# Antibody recognition of a Campylobacter XRE family regulator

The target was an XRE family transcriptional regulator from Campylobacter, possibly a single domain of it.

Target sequence: MEMIEFEEVLKKTELTKRDFSGLTGVAYQTIINWGSTNKIPPWVSSWLQNYIKSKSYERVKNEVLDIEGIKGD

Starting antibody Fv, with heavy (H:) and light (L:) chains each numbered sequentially: VH: QVQLQQWGAGLLKPSETLSLTCGVYGEPYSDVYYSWVRQPPGKRLEWIGEIFSTGVTNYHPSLKSRVTISLDMSKNQFSLNLTSVTAADTAVYFCARAFVGSRPGFGPWGQGTLVTVSS VL: DIQMTQSPSFVSASVGDRVTITCRASQGVGKRVAWYQQKPGKAPKLVIYAASNLESGVPSRFSGSGSGTEFTLTISSLQPEDFATYYCQHEYDDVSFGQGTKLEIK

Predicted structure:
């Protein structure tokens, strides 16, 4: 994954590099350094795809709970 | 609603360590930053740093060598330690919560703690 | 390190006036700007998030606009409770606040 592709996916997910740092546990400076080295770890692409799926799932789940009138904890 | 309350000692001598704790009450949120912000008398708000639920911290570069922010998830509390204080650290200190993603903005805030570093 | 510069630093206005406060970022921050109202002795209160979204419970006379490097907060008709200090803030890849705008009654 190239840095420009990473930044485009972050934009589509409405995440900044700061947000990605918080969610993944990767230090912010490490993420900035990916731009300098152009070496993004292979797991990053998979993580972003799973994040997109997880957010889609939570949206659908919440819509189902609202329709069925279920009050969650 | 989520509410933040903060506590800790407000009067320090130079070289002491400032220690504040912020309790999070109500429904905890998993995708948030827990932040500390200070305001010196008559001056702008100054971001100190943040901690995320993964334990990741970010600190203002001017404070990074003296700051530690910690999270205790079992108590829904996060804390600020600022070592080697001077009169320049005199300020009202606030804790605050920020969301990740498309809804940025700090809120709610703690009530504030005036910390005075004597001369 | 992204700097936020507010103008003006001070506004003297009357109830019913329209007030506009501007904030400029030293680098692009997208729409990751918030506006806060702060009264003496109190914590800041979120007014606008994501440049233009009104926080729940905030009167509709408040509005925000902007993207990239230039942002505005507008109060269309001042009320007595609006006299306070206003701060802009970005949280793009770090966090910083503007120096504040004190809004006082004329």
């Amino acid at each position: 994954m190239e840095m420009i592709e990473f930044e485009e996916v972050l934009k589509k997910t409405e995440l900044t590099k700061r947000d990605f740092s918080g969610l993944t546990g990767v230090a912010y400076q490490t993420i900035i350094n990916w731009g300098s080295t152009n070496k993004i770890p292979p797991w990053v692409s998979s993580w972003l795809q799973n994040y997109i799926k997880s957010k889609s799932y939570e949206r659908v789940k919440n819509e189902v709970l609202d329709i069925e009138g279920i009050k969650g904890d | 609603q989520v509410q933040l309350q903060q506590w800790g000692a407000g009067l320090l001598k130079p070289s002491e360590t400032l220690s504040l704790t912020c309790g999070v009450y109500g429904e905890p949120y998993s995708d948030v930053y827990y932040s500390w912000v200070r305001q010196p008398p008559g001056k702008r708000l100054e971001w100190i740093g943040e901690i995320f639920s993964t334990g990741v911290t970010n600190y203002h570069p001017s404070l990074k060598s003296r700051v530690t922010i910690s999270l205790d998830m079992s108590k829904n509390q996060f804390s600020l330690n600022l070592t080697s204080v001077t009169a320049a650290d005199t300020a009202v200190y606030f804790c605050a919560r920020a969301f990740v993603g498309s809804r940025p903005g700090f809120g709610p805030w703690g009530q504030g703690t005036l910390v005075t570093v004597s001369s | 390190d992204i700097q936020m510069t507010q103008s003006p630093s001070f506004v003297s206005a009357s109830v019913g006036d329209r007030v506009t406060i501007t904030c400029r970022a030293s680098q692009g921050v997208g729409k990751r700007v918030a506006w806060y109202q702060q009264k003496p002795g109190k914590a800041p209160k979120l007014v606008i998030y994501a440049a233009s979204n009104l926080e729940s419970g905030v009167p509709s006379r408040f509005s925000g606009s902007g993207s990239g490097t230039e942002f505005t907060l507008t109060i269309s008709s001042l009320q007595p409770e609006d006299f306070a200090t206003y701060y802009c803030q970005h949280e793009y890849d770090d966090v910083s606040f503007g120096q504040g705008t004190k809004l006082e009654i004329k």

All structures and binding effects described here came from computational prediction, not laboratory measurement.

## The CDR3 loops and target residues 14 to 19

The first design, H:V100R + H:G101R, appeared to impair predicted binding. In the starting antibody, these CDR-H3 residues lay against the helical face of the target: H:Val100 packed on target Asp19 and Leu23, and the backbone of H:Gly101 hydrogen-bonded to Asp19. With the arginines present, the complex could not be modelled with confidence. Long, charged side chains may have been hard to accommodate here, but neither could be blamed individually. The starting antibody remained the current lead.

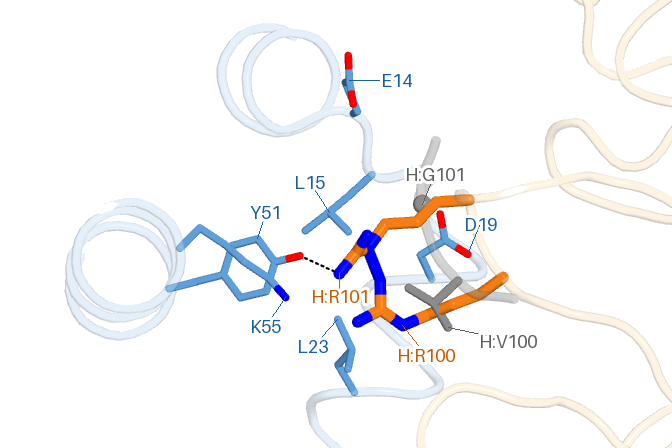
H:V100R + H:G101R near target Glu14, Asp19, Leu23 and Lys55, with old side chains in gray, new ones in orange and target residues in blue. Throughout, dashed lines are the polar contacts of just the one model drawn; some don't hold up in repeat predictions, and the text doesn't count them.

For L:E91D, the prediction was a gain in affinity. The CDR-L3 glutamate had formed a salt bridge and a backbone hydrogen bond with target Arg18, and aspartate kept both. Elsewhere, L:Tyr92 lost a backbone hydrogen bond to target Thr16, and the positive charge of L:Arg32 came close to that of Arg18. These shifts did not explain the gain, although a shorter acid might hold the same salt bridge with less flexibility to surrender. This design became the current lead.

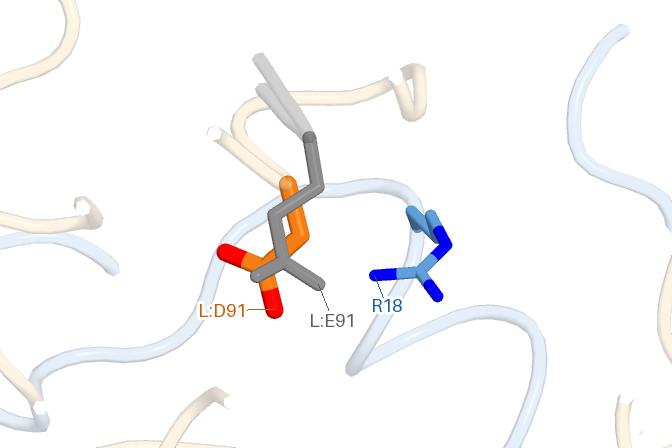
L:E91D beside target Arg18.

In this binder, H:S102T did not appreciably alter computed binding. Serine and threonine at this CDR-H3 position both packed on Glu14, in a target loop, while H:Thr54 lost its contact with target Gly25. The extra methyl group seemed to be tolerated without adding anything useful, and the change was not kept.

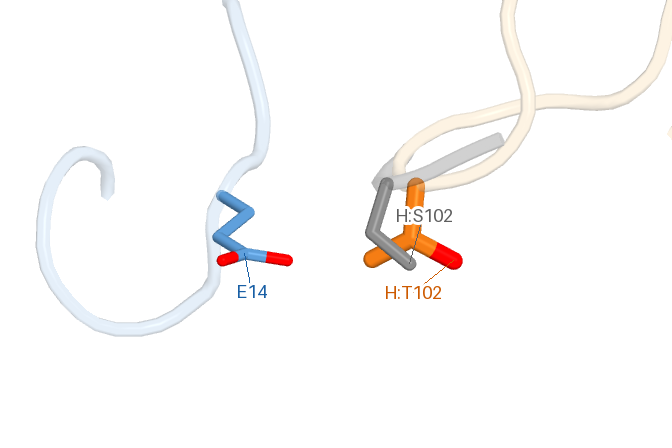
H:S102T beside target Glu14.

H:G101Y appeared to weaken binding in the model. The tyrosine reached target Lys55, but the backbone hydrogen bond from position 101 to target Asp19 disappeared, as did the hydrogen bonds from H:Tyr33 to that same aspartate. Glycine lets a backbone approach its partner closely, and a bulky ring probably prevented that approach. Glycine was retained.

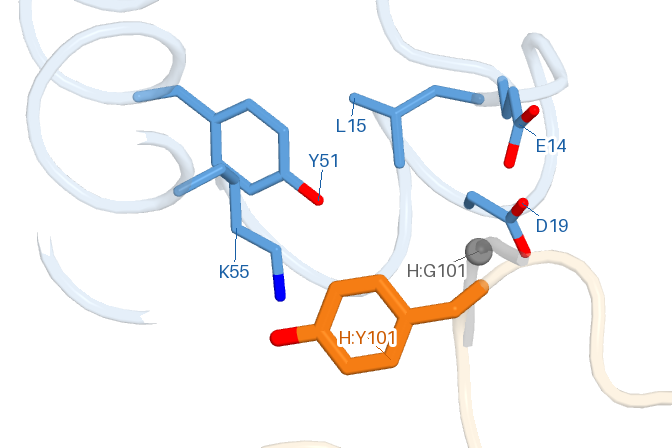
H:G101Y with target Glu14, Leu15, Asp19, Tyr51 and Lys55.

The computed verdict on L:D93G was a probable loss in affinity. L:Asp93, in CDR-L3, had hydrogen-bonded to the backbone of target Lys17 and Arg18 and packed on target Tyr28. Glycine only grazed this surface. L:Asp91 also lost its backbone hydrogen bond to Arg18, and H:Thr54 its contact with target Gly25. Backbone amides near the start of a helix often need an acceptor, and the side chain at 93 plausibly supplied one. The current lead stood.

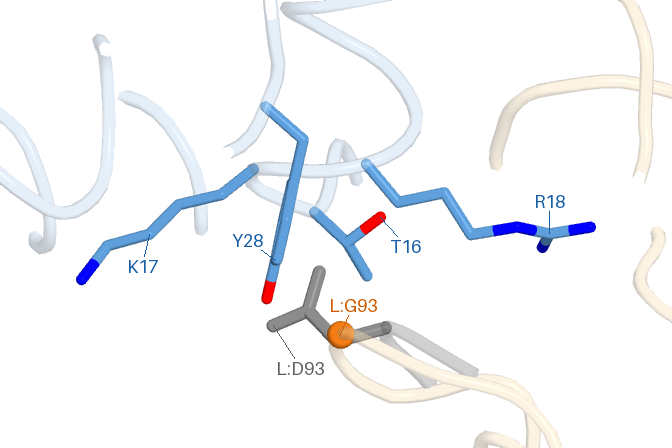
L:D93G with target Thr16, Lys17, Arg18 and Tyr28.

## CDR-H1 and the surrounding loops

H:Y33A boosted the predicted binding of this antibody. The CDR-H1 tyrosine had looked well engaged, packing on target Arg18 and hydrogen-bonding to the backbone of Arg18 and Asp19 and to the Asp19 side chain. Alanine made no lasting contact with the target, so the contacts alone did not account for the improvement. One possibility was that the ring crowded the interface and cost more than its interactions returned. The alanine was carried forward in the new current lead.

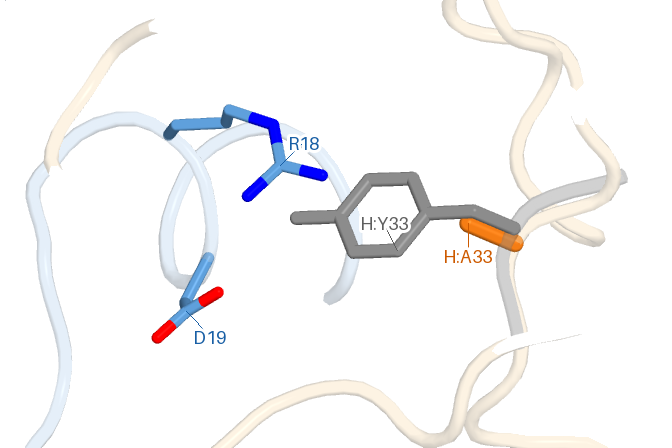
H:Y33A beside target Arg18 and Asp19.

H:D31E + H:S102P appeared to improve modelled binding further. H:Asp31, in CDR-H1, had formed a salt bridge with target Lys55 in the starting antibody, but in the current lead it only packed on target Leu23. The longer glutamate kept that packing and reached Lys55 again.

In CDR-H3, proline packed on target Glu14 as serine had. The neighbouring H:Gly101 regained its backbone hydrogen bond to target Asp19, which had lapsed in the current lead, while L:Arg32 stopped packing on target Thr16. Extra reach at 31 and a stiffer loop at 102 were both plausible benefits, but their contributions could not be separated. Both changes entered the current lead.

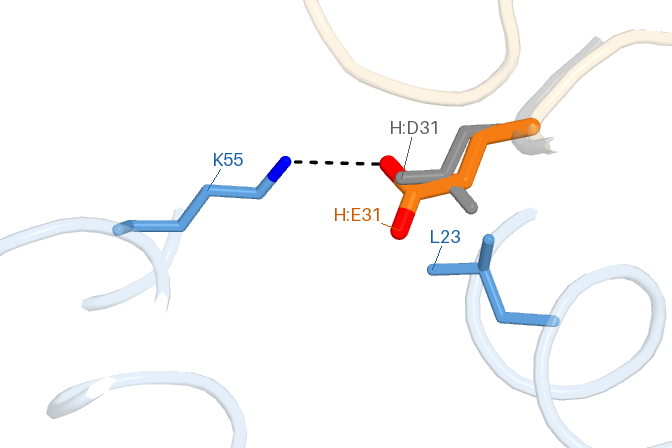
H:D31E with target Leu23 and Lys55.

For L:G30E + L:D93N, the prediction was no real difference in affinity. L:Gly30, in CDR-L1, had made no steady contact, and glutamate merely brushed target Lys11 without forming a salt bridge. Asparagine at 93 preserved the hydrogen bonds to the backbone of target Lys17 and Arg18, though the packing on target Tyr28 was lost. Neither change was kept.

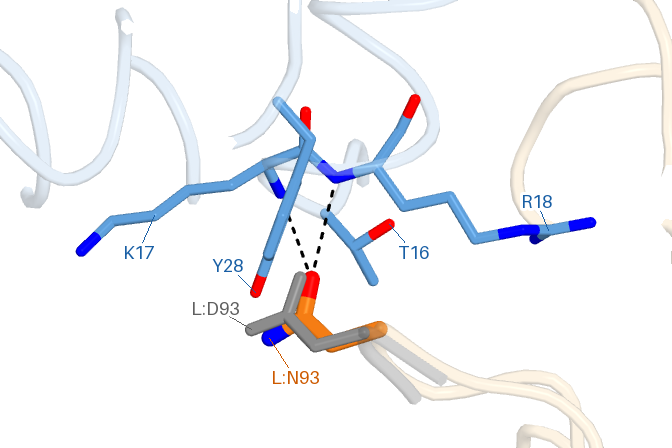
L:D93N with target Thr16, Lys17, Arg18 and Tyr28.

In this binder, H:A33Y + H:Y34W sharply reduced predicted binding. The restored tyrosine at 33 again packed on target Arg18 and hydrogen-bonded to the backbone of Arg18 and Asp19. Position 34 had no steady target contact as either tyrosine or tryptophan. In CDR-H2, contact with target Leu23 passed from H:Thr54 to H:Phe52. The larger ring at 34 might have disturbed the support beneath CDR-H1, adding to any cost of tyrosine at 33, but it was never tried alone. The pair was discarded.

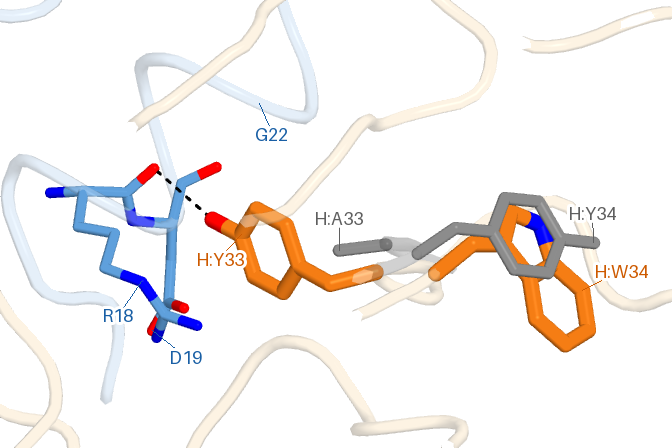
H:A33Y + H:Y34W with target Arg18, Asp19 and Gly22.

H:F52Y appeared to have little effect on computed binding. The CDR-H2 phenylalanine had packed on target Arg18 and Gly22, whereas tyrosine touched only Gly22, and H:Thr54 lost contact with target Leu23. The added hydroxyl found no hydrogen-bonding partner on the target. Glycine leaves an exposed patch on a helix, and either flat ring seemed able to cover it. Phenylalanine stayed.

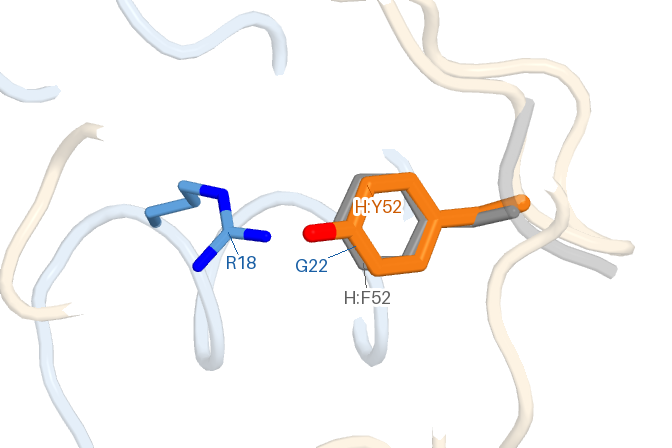
H:F52Y beside target Arg18 and Gly22.

The model's reading of H:A33Y + H:P104S was a probable loss in affinity. Tyrosine packed on target Arg18 and hydrogen-bonded to target Asp19, contacts that alanine lacked. Position 104, in CDR-H3, stayed clear of the target as both proline and serine. Removing proline could have loosened that loop, although the return of tyrosine might have been enough to explain the loss. The current lead was unchanged.

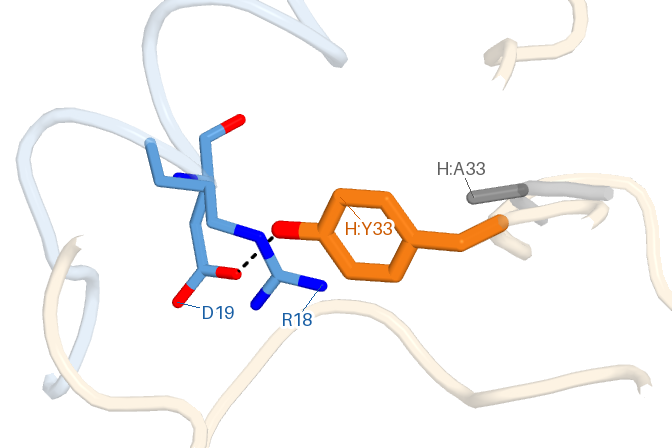
H:A33Y beside target Arg18 and Asp19.

## Binder positions around target Arg18 and Asp19

H:G101H reduced this antibody's predicted binding. Histidine packed on target Glu14 and Leu15 and hydrogen-bonded to target Tyr51. However, the backbone hydrogen bond to target Asp19 was lost, and H:Pro102 no longer packed on Glu14. As with tyrosine at 101, new side-chain contacts apparently failed to repay the loss of a close backbone fit. Glycine was again retained.

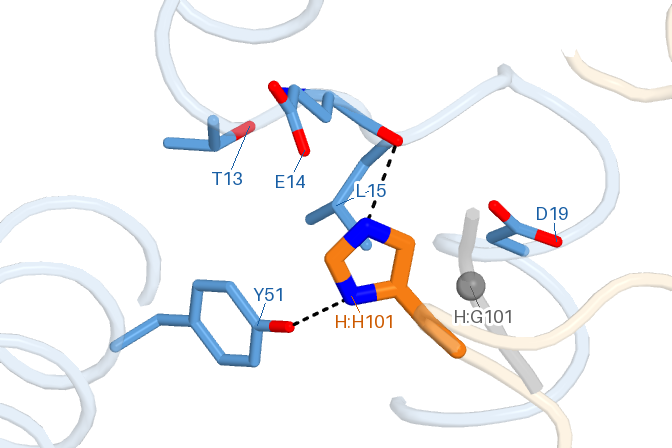
H:G101H with target Thr13, Glu14, Leu15, Asp19 and Tyr51.

L:R32Q appeared to impair modelled binding severely. The CDR-L1 arginine had formed a salt bridge with target Asp19 and a hydrogen bond to the backbone of target Glu14. Glutamine, shorter and neutral, made only glancing contact with target Thr16. The salt bridge between L:Asp91 and target Arg18 also vanished, along with the packing of L:Tyr92 on Thr16. L:Arg32 therefore seemed to organize much of the light-chain interface, a role that outweighed any repulsion from nearby Arg18. It remained in the current lead.

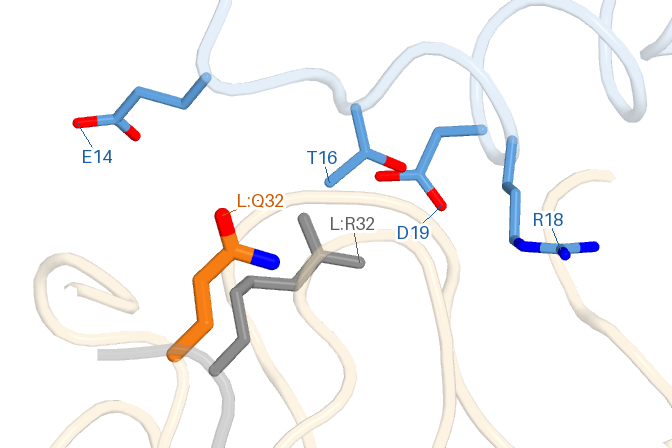
L:R32Q with target Glu14, Thr16, Arg18 and Asp19.

For L:D93N on its own, the forecast was essentially unchanged affinity. Asparagine reproduced the hydrogen bonds to the backbone of target Lys17 and Arg18, and this time also kept the packing on target Tyr28. Set beside the glycine result, this suggested that the site needed a short hydrogen-bonding side chain more than a negative charge. With no gain predicted, aspartate stayed.

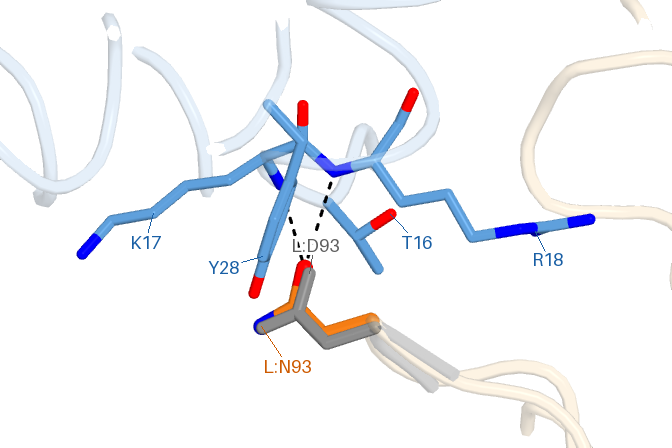
L:D93N with target Thr16, Lys17, Arg18 and Tyr28.

In this binder, H:A33Y + H:G107D lowered computed binding. Unlike alanine, tyrosine hydrogen-bonded to target Arg18 and Asp19 and packed on Arg18. Neither glycine nor aspartate at CDR-H3 position 107 had a steady contact with the target, so any effect there was presumably indirect. The loss could not be divided between the changes, and both were dropped.

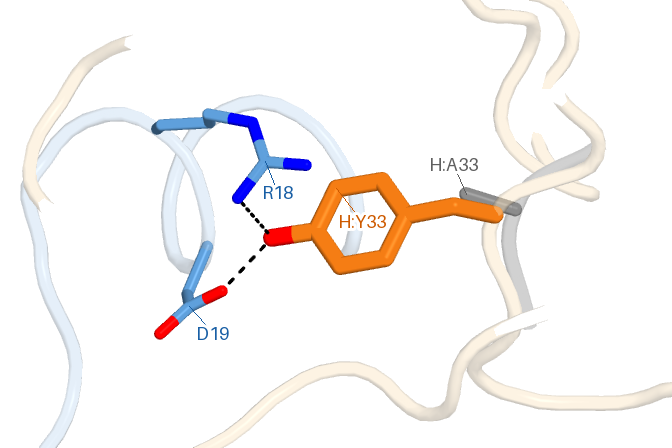
H:A33Y beside target Arg18 and Asp19.

H:S30T + H:A33Y appeared to weaken predicted binding. Position 30, in CDR-H1, did not engage the target as serine or threonine. Tyrosine at 33 packed on target Arg18 and hydrogen-bonded to the backbone and side chain of target Asp19, while H:Thr54 lost its contact with target Leu23. Every design that restored this tyrosine had fared worse. Each carried a second change, but together with the isolated H:Y33A result, they pointed to the tyrosine as a likely liability. The current lead stood.

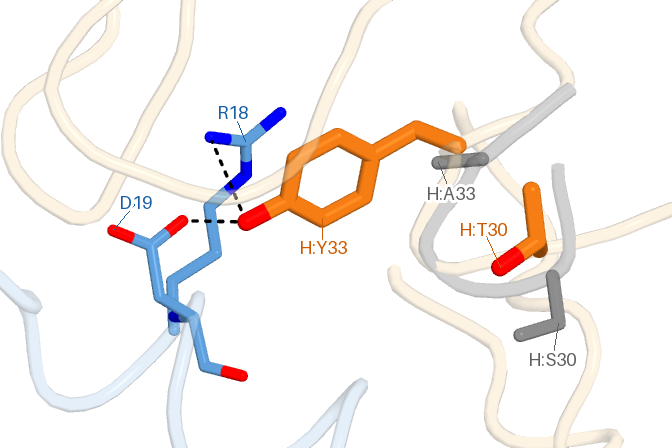
H:S30T + H:A33Y with target Arg18 and Asp19.

## What the target wants from a binder

The best design overall carried H:D31E + H:Y33A + H:S102P + L:E91D. It was predicted to bind far better than the starting antibody, although its modelled interface was only moderately confident.

Final sequence: VH: QVQLQQWGAGLLKPSETLSLTCGVYGEPYSEVAYSWVRQPPGKRLEWIGEIFSTGVTNYHPSLKSRVTISLDMSKNQFSLNLTSVTAADTAVYFCARAFVGPRPGFGPWGQGTLVTVSS VL: DIQMTQSPSFVSASVGDRVTITCRASQGVGKRVAWYQQKPGKAPKLVIYAASNLESGVPSRFSGSGSGTEFTLTISSLQPEDFATYYCQHDYDDVSFGQGTKLEIK

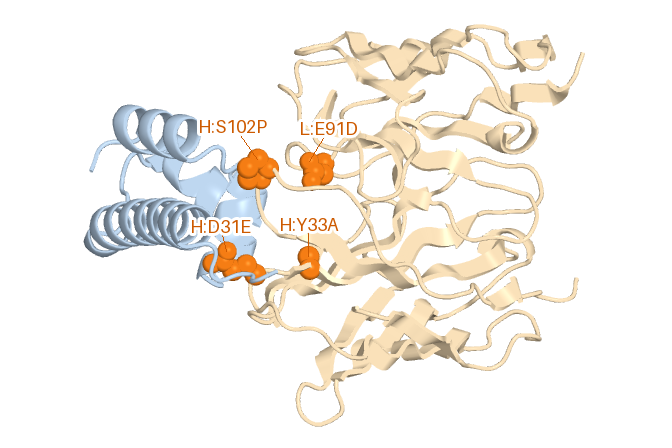
The whole final complex, with the target in pale blue, the binder in pale orange and side chains that differ from the start as orange spheres.

The predictions favored complementary charges around target Arg18 and Asp19. Arg18 paired with H:Glu50 and an acid at L:91, preferably aspartate. Asp19 was served by L:Arg32 and by the backbone of H:Gly101. Beside these, the backbone of target Lys17 and Arg18 called for a short hydrogen-bond acceptor at L:93, where aspartate and asparagine did about equally well.

Around this polar centre, the favored design placed an aromatic ring at H:52 over target Gly22, with H:Thr54, H:Val56 and H:Val100 covering the Gly22, Leu23 and Gly25 surface and L:Tyr92 resting on Thr16. Glutamate at H:31 reached target Lys55 and proline at H:102 lay against Glu14, though these two were supported only as a pair.

The predictions argued against bulky side chains at H:101, removing the side chain at L:93 and replacing L:Arg32 with glutamine. They also favored alanine over tyrosine at H:33, even though the tyrosine touched the target more extensively.